The site on this cupin, a protein from an unclassified member of the Chloroflexota, poses a problem of mixed chemistry. Aromatic and aliphatic side chains from several strands, a helical stretch and a loop lie close to acidic ones, so a binder has to cover a greasy surface while accommodating the charges around it. The binder here was a nanobody, altered by a script one variant at a time, with each variant compared against the best so far, the working design. All structures and changes in binding described here were computed, and none was measured.

The target sequence: MGSIVMRDFSRPDDVYEFVHGRSLVVRVSEAEEVWRSELEPGWNWDEDLEPYAEGATSCPMTHREYVVSGQIRYLTDEGTEVVGAPGDFLFISPGHRAWVVGDETCVLIDW

The starting nanobody: EVQLVESGGGLVQAGGSLRLSCVASGITLPLFAMAWYRQPPGNERDWVATILLRMLFYADSVKGRFTVSRDNAKNTLYLQMNSLEPEDTATYYCWDARRKIWGQGTLVTVSS

Co-folded model of the target and the binder:
Amino acid sequence: MGSIVMRDFSRPDDVYEFVHGRSLVVRVSEAEEVWRSELEPGWNWDEDLEPYAEGATSCPMTHREYVVSGQIRYLTDEGTEVVGAPGDFLFISPGHRAWVVGDETCVLIDW
Amino acid sequence: EVQLVESGGGLVQAGGSLRLSCVASGITLPLFAMAWYRQPPGNERDWVATILLRMLFYADSVKGRFTVSRDNAKNTLYLQMNSLEPEDTATYYCWDARRKIWGQGTLVTVSS
Repeated sequence: MGSIVMRDFSRPDDVYEFVHGRSLVVRVSEAEEVWRSELEPGWNWDEDLEPYAEGATSCPMTHREYVVSGQIRYLTDEGTEVVGAPGDFLFISPGHRAWVVGDETCVLIDW
Repeated sequence: EVQLVESGGGLVQAGGSLRLSCVASGITLPLFAMAWYRQPPGNERDWVATILLRMLFYADSVKGRFTVSRDNAKNTLYLQMNSLEPEDTATYYCWDARRKIWGQGTLVTVSS
């Protein structure tokens, strides 16, 4: 027997608010969740996250990420830099920083 | 009023494990950025681990031995401590970095 779980980000399980945006979380099982981040112009690691990261200079997570709208720039600790734009799928290893580029809100889906 | 209450401390032999809990009460927003600190006897409070959104950060001295986690449904922060060493002896404090609130602490004593 297969099953289908359908979720809607208008009814999130958690909402985390930053200075320059928010992230919405929906859970599809106890082990599976999907994030929708709505990151406003000016969002960046140094202002929105680093104050809480206890001196950490980069994100330690792996991301599987789809860019819905806007643009986001990633820089890895090793110096690789890319700009994600609508329609791009990004697989990003630990050790990176990011910031929204341009004057549009960047919307990302991460799983 | 917002409060953080730690529990789960105690006496344990070196090599042992403990799981600490920190229950947040009086909050209306999910736990965004939470950390564990520890204060060894006669020393200053040192950072141990942070959970920020789903990002996990650890002090070098605890990497691979300690795991921080969170259950927002229970407003609870956890610290799983494995392979404990006498140098881990300290009072452990929960810290809410966004609200800038400390818990009261729970004592962990690791005997050799």

Numbering runs sequentially along each chain and follows no antibody scheme. In the starting model, the nanobody's CDR1 lay against target Y16, F18 and Y52, while CDR2 spread from these aromatics to W35, W45 and the loop around P60. Framework residues reached target E54 and Y16, and CDR3 made a hydrogen bond to the backbone of E17.

The first variant carried two CDR2 substitutions, L to W at position 52 and L to M at position 53. The former leucine had packed on target L49, Y52 and A53, the latter on Y16, F18 and W35. The calculation strongly disfavored the pair, and no reliable pose emerged. The bulky indole may have crowded the target's helix, but its effect could not be separated from the methionine's.

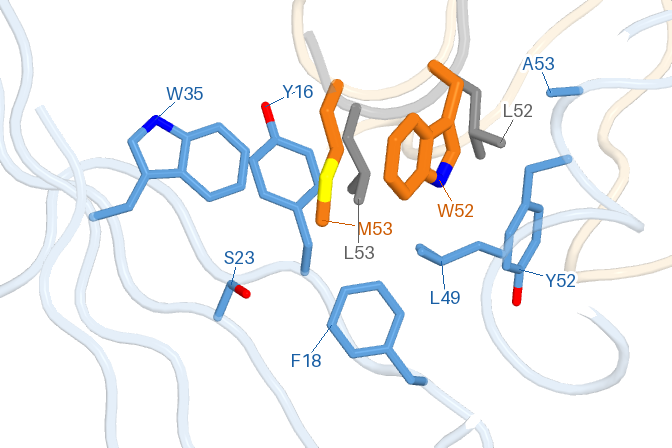
L to W at position 52 and L to M at position 53 near target Y16, W35, L49 and Y52, with old side chains gray, new ones orange and target residues blue. Dashes in these pictures mark polar contacts in a single prediction; a bond that most other predictions lack is treated as absent in the text.

Next came R to K at position 54, where the CDR2 arginine rested on target W35 and M61. The model found binding about as likely as before, and arginine stayed. Lysine kept the contact with W35 and let go of M61, which suggested that the guanidinium group was contributing little.

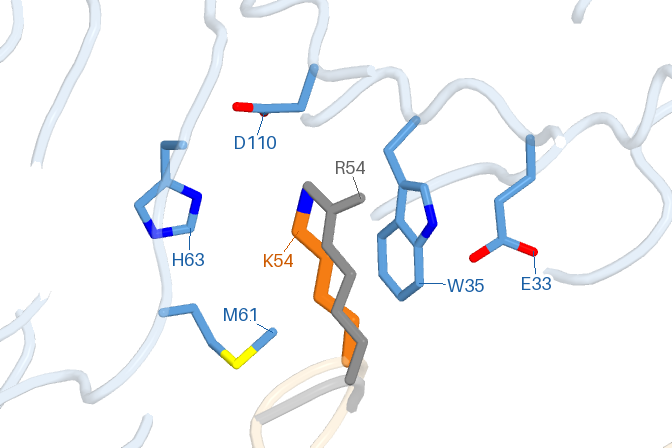
R to K at position 54, with target E33, W35, M61 and D110.

Also in CDR2, F to Y at position 57 added a hydroxyl to a ring that packed on target W45, A53, A56 and P60. This variant was far inferior by the score and could not be placed with confidence. The ring probably occupied a snug, nonpolar niche with neither room nor a partner for the hydroxyl.

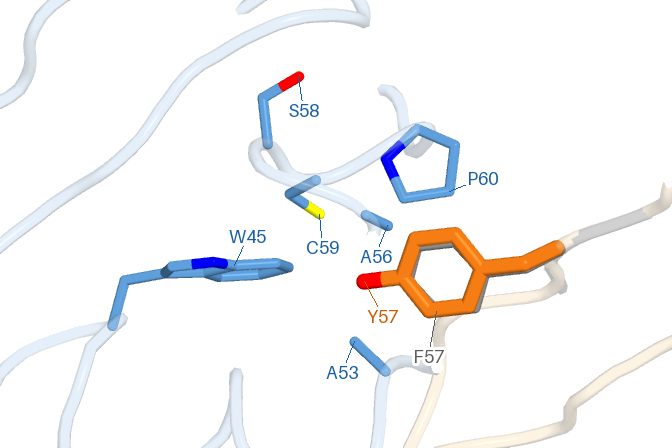
F to Y at position 57, laid onto the earlier design's pose, with target W45, A53, A56 and P60.

R to N at position 54 replaced the arginine lying on target W35 and M61 with a short, neutral amide. The calculation had no real preference, so the working design stood. Asparagine touched both target residues, and framework N72 gained a hydrogen bond to target D14. Taken with the lysine result, this implied that neither length nor positive charge was essential at 54.

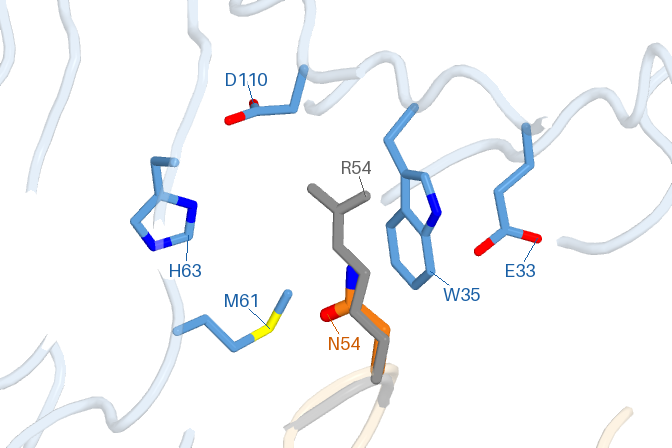
R to N at position 54, with target W35, M61, H63 and D110.

F to Y at position 32 was then combined with F to S at position 57. The CDR1 phenylalanine had sat among target Y16, F18 and Y52, and the CDR2 one against W45 and the neighboring loop. By the model, this variant was much less likely to bind, and its pose was uncertain. Losing the ring at 57 could have been enough, so the tyrosine at 32 could not be judged on its own.

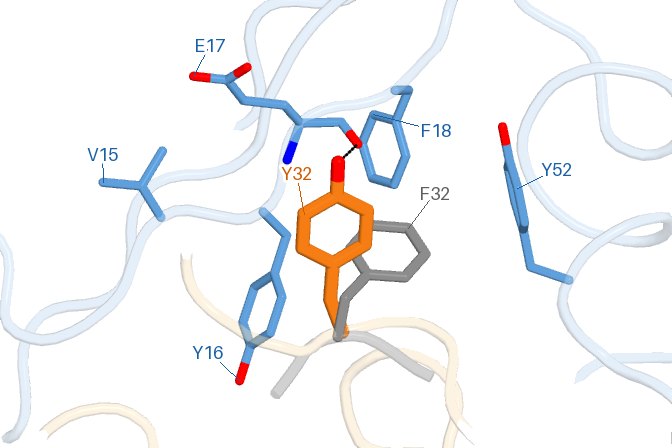
F to Y at position 32, with target Y16, F18 and Y52.

With L to Y at position 53, an aromatic ring replaced the leucine lodged against target Y16, F18 and W35. It was heavily disfavored by the calculation, which gave no dependable complex. Aromatic neighbors might seem to invite another ring, but the space between them apparently suited the smaller shape of leucine.

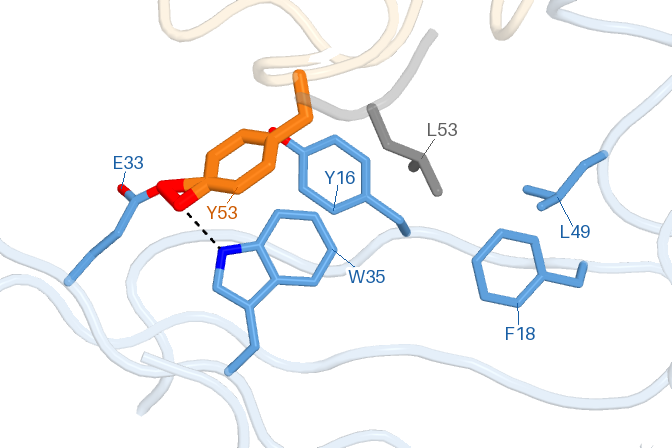
L to Y at position 53, with target Y16, F18, W35 and L49.

In CDR1, P to A at position 30 removed a proline that packed on target Y16. The variant was superior by the score and became the working design. Alanine still touched Y16, but the interface shifted around it. The nanobody's F32, T50 and F57 picked up target L49, A53 and G55, respectively, while its A33 and L52 eased off target Y52 and its L53 off F18. Freeing the backbone from the proline ring may have let the loop settle better, though the contacts alone did not explain the gain.

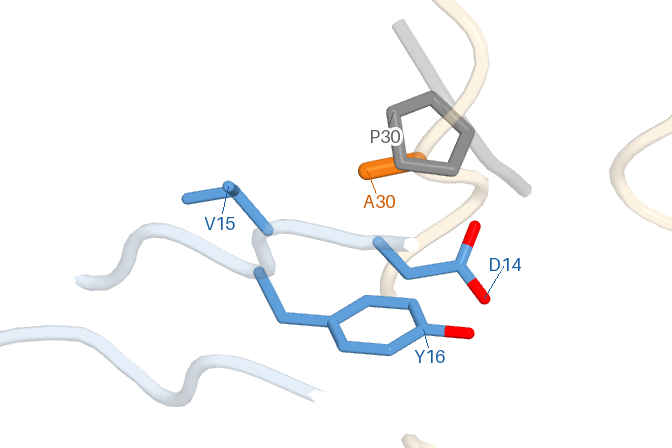
P to A at position 30, with target D14, V15 and Y16.

Next door, L to N at position 29 changed a leucine that had no steady contact with the target. Predicted binding was essentially unchanged, and the substitution was not kept. Asparagine only grazed target V15, as might be expected at the rim of an interface.

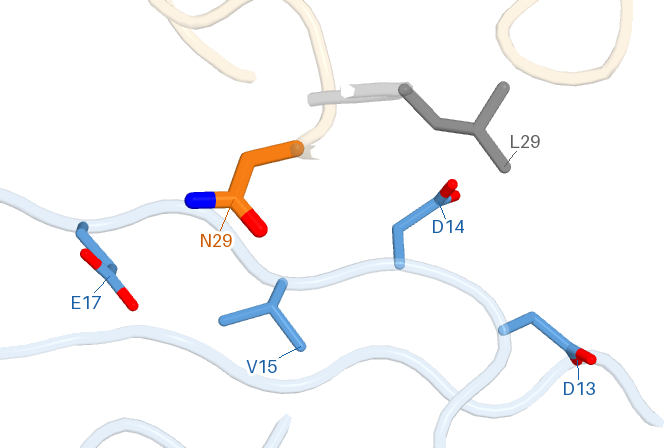
L to N at position 29, with target D13, D14, V15 and E17.

L to E at position 52 put a carboxylate where the leucine now packed on target L49 and A53. The model judged binding far less likely and settled on no convincing pose. Burying a charge against these nonpolar residues would cost it its hydration with little in return.

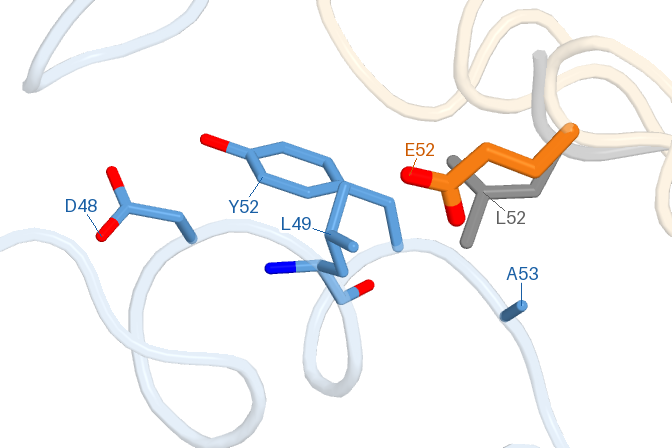
L to E at position 52, laid onto the earlier design's pose, with target D48, L49, Y52 and A53.

L to A at position 29 trimmed the leucine, still without a regular partner on the target, to a methyl group. The score ranked this level with the working design, which was retained. Alanine made no steady contact either. Several contacts elsewhere came and went, much as they had with asparagine, a reminder that such rearrangements need not change the outcome.

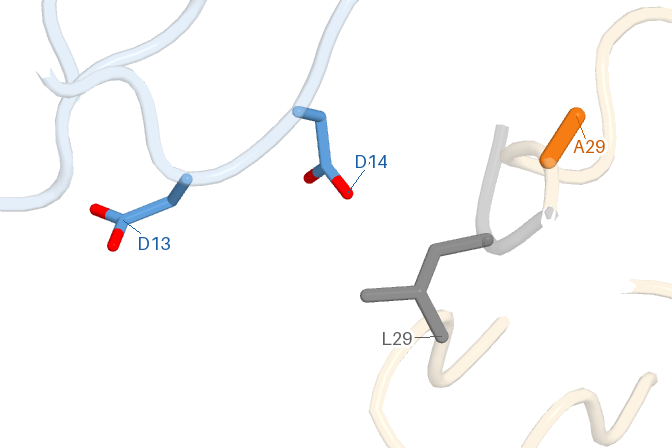
L to A at position 29, with target D13 and D14.

L to Y at position 52 offered target L49 and A53 a ring in place of the leucine. The calculation disfavored it by a wide margin. Tyrosine did pack on target L49 and Y52, and the nanobody's R54 formed a salt bridge with target D110, but its F32 lost hold of target F18 and L49. The larger side chain seemed to fit only at its neighbors' expense.

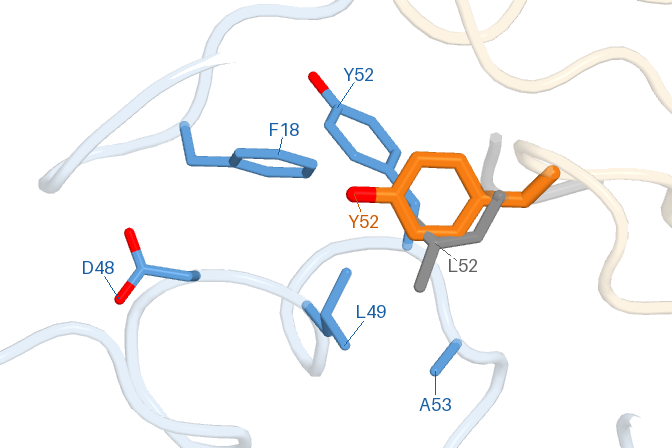
L to Y at position 52, with target F18, L49, Y52 and A53.

Two CDR1 substitutions followed, F to R at position 32 and A to W at position 33. The phenylalanine had been packing on target F18, L49 and Y52, and the alanine just brushed Y52. Together they were greatly inferior by the score, with no trustworthy pose. Either a charge in the hydrophobic cluster or an indole in the space of a methyl group could have been responsible.

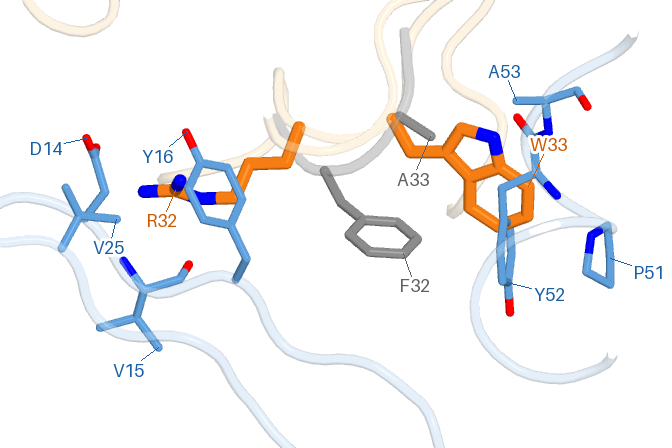
F to R at position 32 and A to W at position 33, laid onto the earlier design's pose, with target Y16, P51 and Y52.

L to N at position 53 swapped the leucine on target Y16 and W35 for a polar residue of similar size and branching. Binding became much less likely, by the model, and the nanobody had no well-defined placement. Since tyrosine had also fared badly, the position appeared to need nonpolar character as well as the right shape.

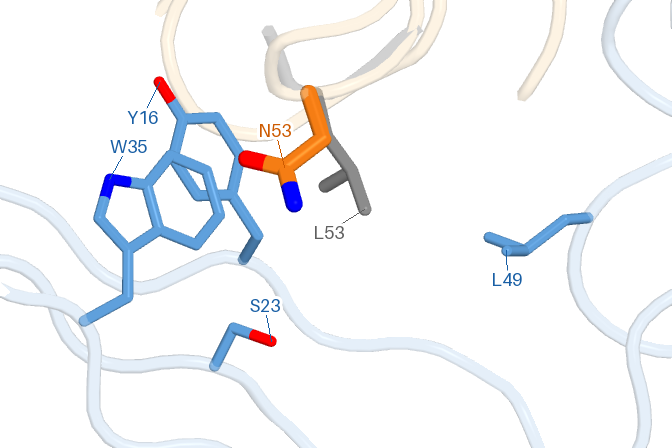
L to N at position 53, laid onto the earlier design's pose, with target Y16, W35 and L49.

In CDR3, A to K at position 97 lengthened a residue that packed on target Y52. The calculation favored this variant, and it was carried forward with A30. Lysine kept the packing and added a salt bridge to target E54, which also gained a hydrogen bond from the nanobody's T50. Lysine probably suited the spot because its methylene groups could lie along the tyrosine while its amine reached the acid.

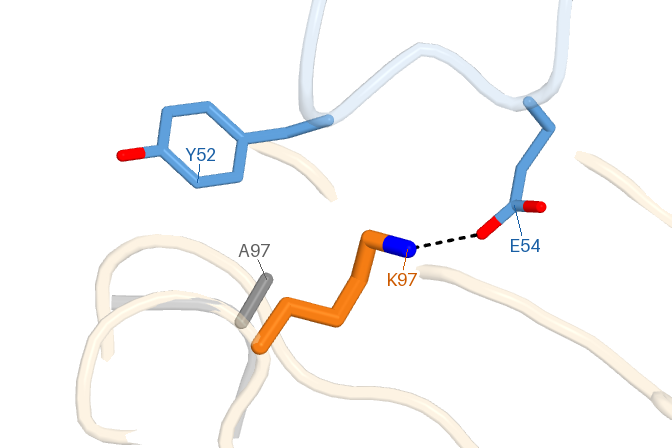
A to K at position 97, with target Y52 and E54.

The next variant paired L to P at position 31 with R to Q at position 98. The CDR1 leucine had made only glancing contact with target Y16, while the CDR3 arginine hydrogen-bonded to the backbone of target E17 and packed on Y52. The model rated the pair more likely to bind, and both entered the working design. Proline remained at the fringe of Y16, and the nanobody's A30 lost contact with that ring. Glutamine kept the backbone bond without packing on Y52. This comparison could not apportion the credit.

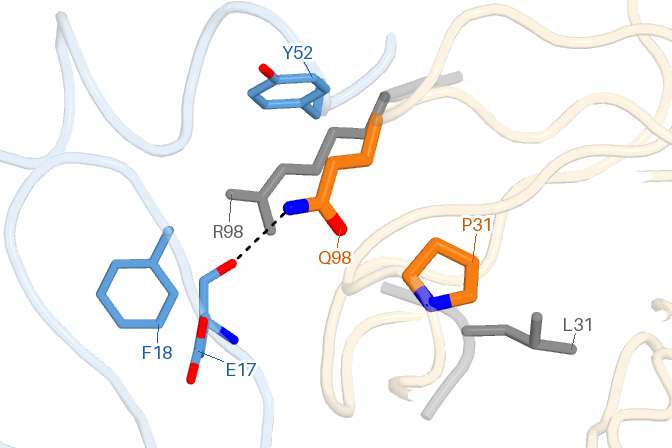
L to P at position 31 and R to Q at position 98, with target E17, F18 and Y52.

L to I at position 53 moved only a branch point in the side chain lying on target Y16 and W35. The result was inferior by the score, though less severely than with tyrosine or asparagine. Isoleucine held W35 but traded Y16 for F18. Hydrophobicity evidently preserved the pose, while branching next to the backbone probably made for a poorer fit.

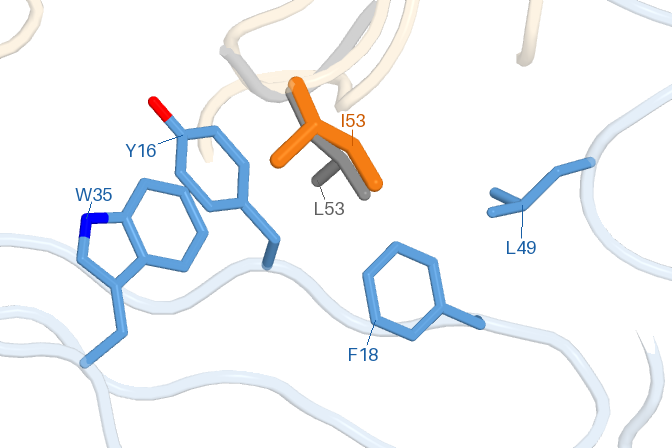
L to I at position 53, with target Y16, F18, W35 and L49.

L to W at position 29 came together with L to D at position 52. In the working design, the first leucine had by then come to rest on target V15 and E17, and the second lay on target Y52 and A53. The calculation strongly disfavored the combination and yielded no credible pose. Given the glutamate result, the aspartate was the likelier cause, although tryptophan at 29 was never tested alone.

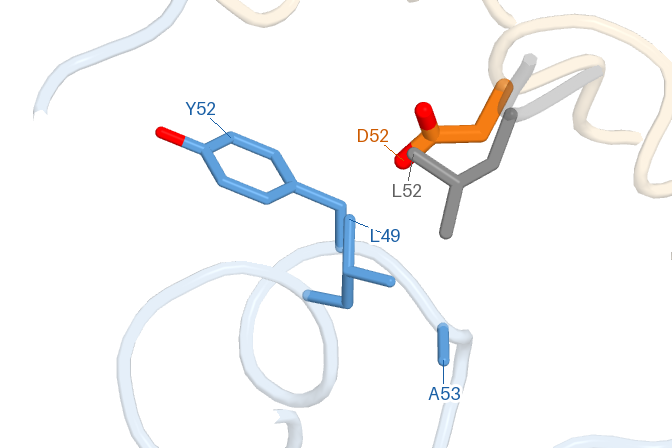
L to D at position 52, laid onto the earlier design's pose, with target L49, Y52 and A53.

Q to R at position 98 restored the original residue, with P31 left in place, where glutamine had been bonding to the backbone of target E17. By the model this was less likely to bind, so glutamine stayed. Arginine made the same bond and regained target Y52, but the nanobody's F32 lost target Y16. This isolated a benefit of glutamine in this background, perhaps because the smaller side chain left F32 better seated. The proline's own contribution remained unsettled.

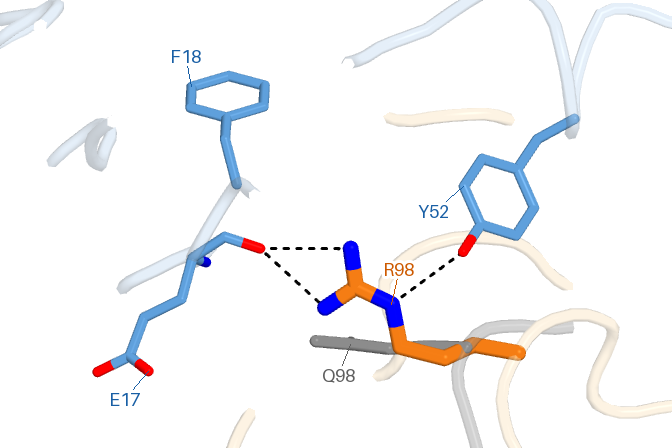
Q to R at position 98, with target E17, F18 and Y52.

The best design overall thus carried P to A at position 30, L to P at position 31, A to K at position 97 and R to Q at position 98. It was far superior to the start by the score, and its interface was predicted with confidence.

Its sequence: EVQLVESGGGLVQAGGSLRLSCVASGITLAPFAMAWYRQPPGNERDWVATILLRMLFYADSVKGRFTVSRDNAKNTLYLQMNSLEPEDTATYYCWDKQRKIWGQGTLVTVSS

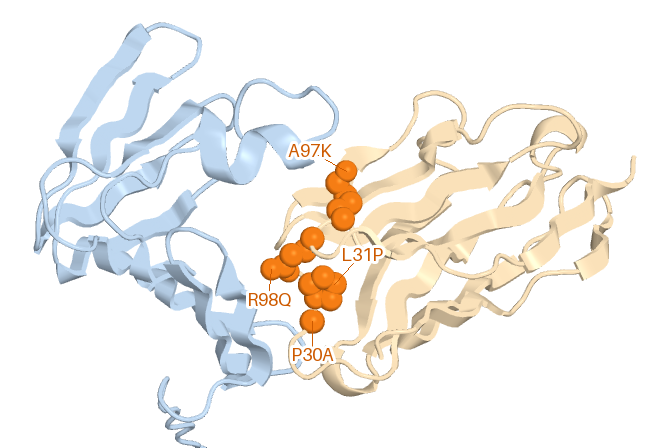
The whole final complex, with the target pale blue, the nanobody pale orange and the side chains that differ from the start as orange spheres.

For this target, the predictions favor a closely fitted hydrophobic core with polar contacts around it. In the binder, that means leucine at 52 against target Y52 and A53, leucine at 53 against Y16 and W35, and phenylalanine at 57 against the loop from A53 to P60. Binder F32 among the target's aromatics and M55 on W45, P60 and M61 complete the core, though the former was changed only in pairs and the latter never. Around it, the calculation prefers lysine at 97 to span target Y52 and E54, glutamine over arginine at 98 for the E17 backbone, and alanine over proline at 30. Binder positions 29 and 54 appear tolerant of the modest changes tried. The things to avoid are acids or large rings at 52, a polar, aromatic or beta-branched residue at 53, and even an added hydroxyl at 57.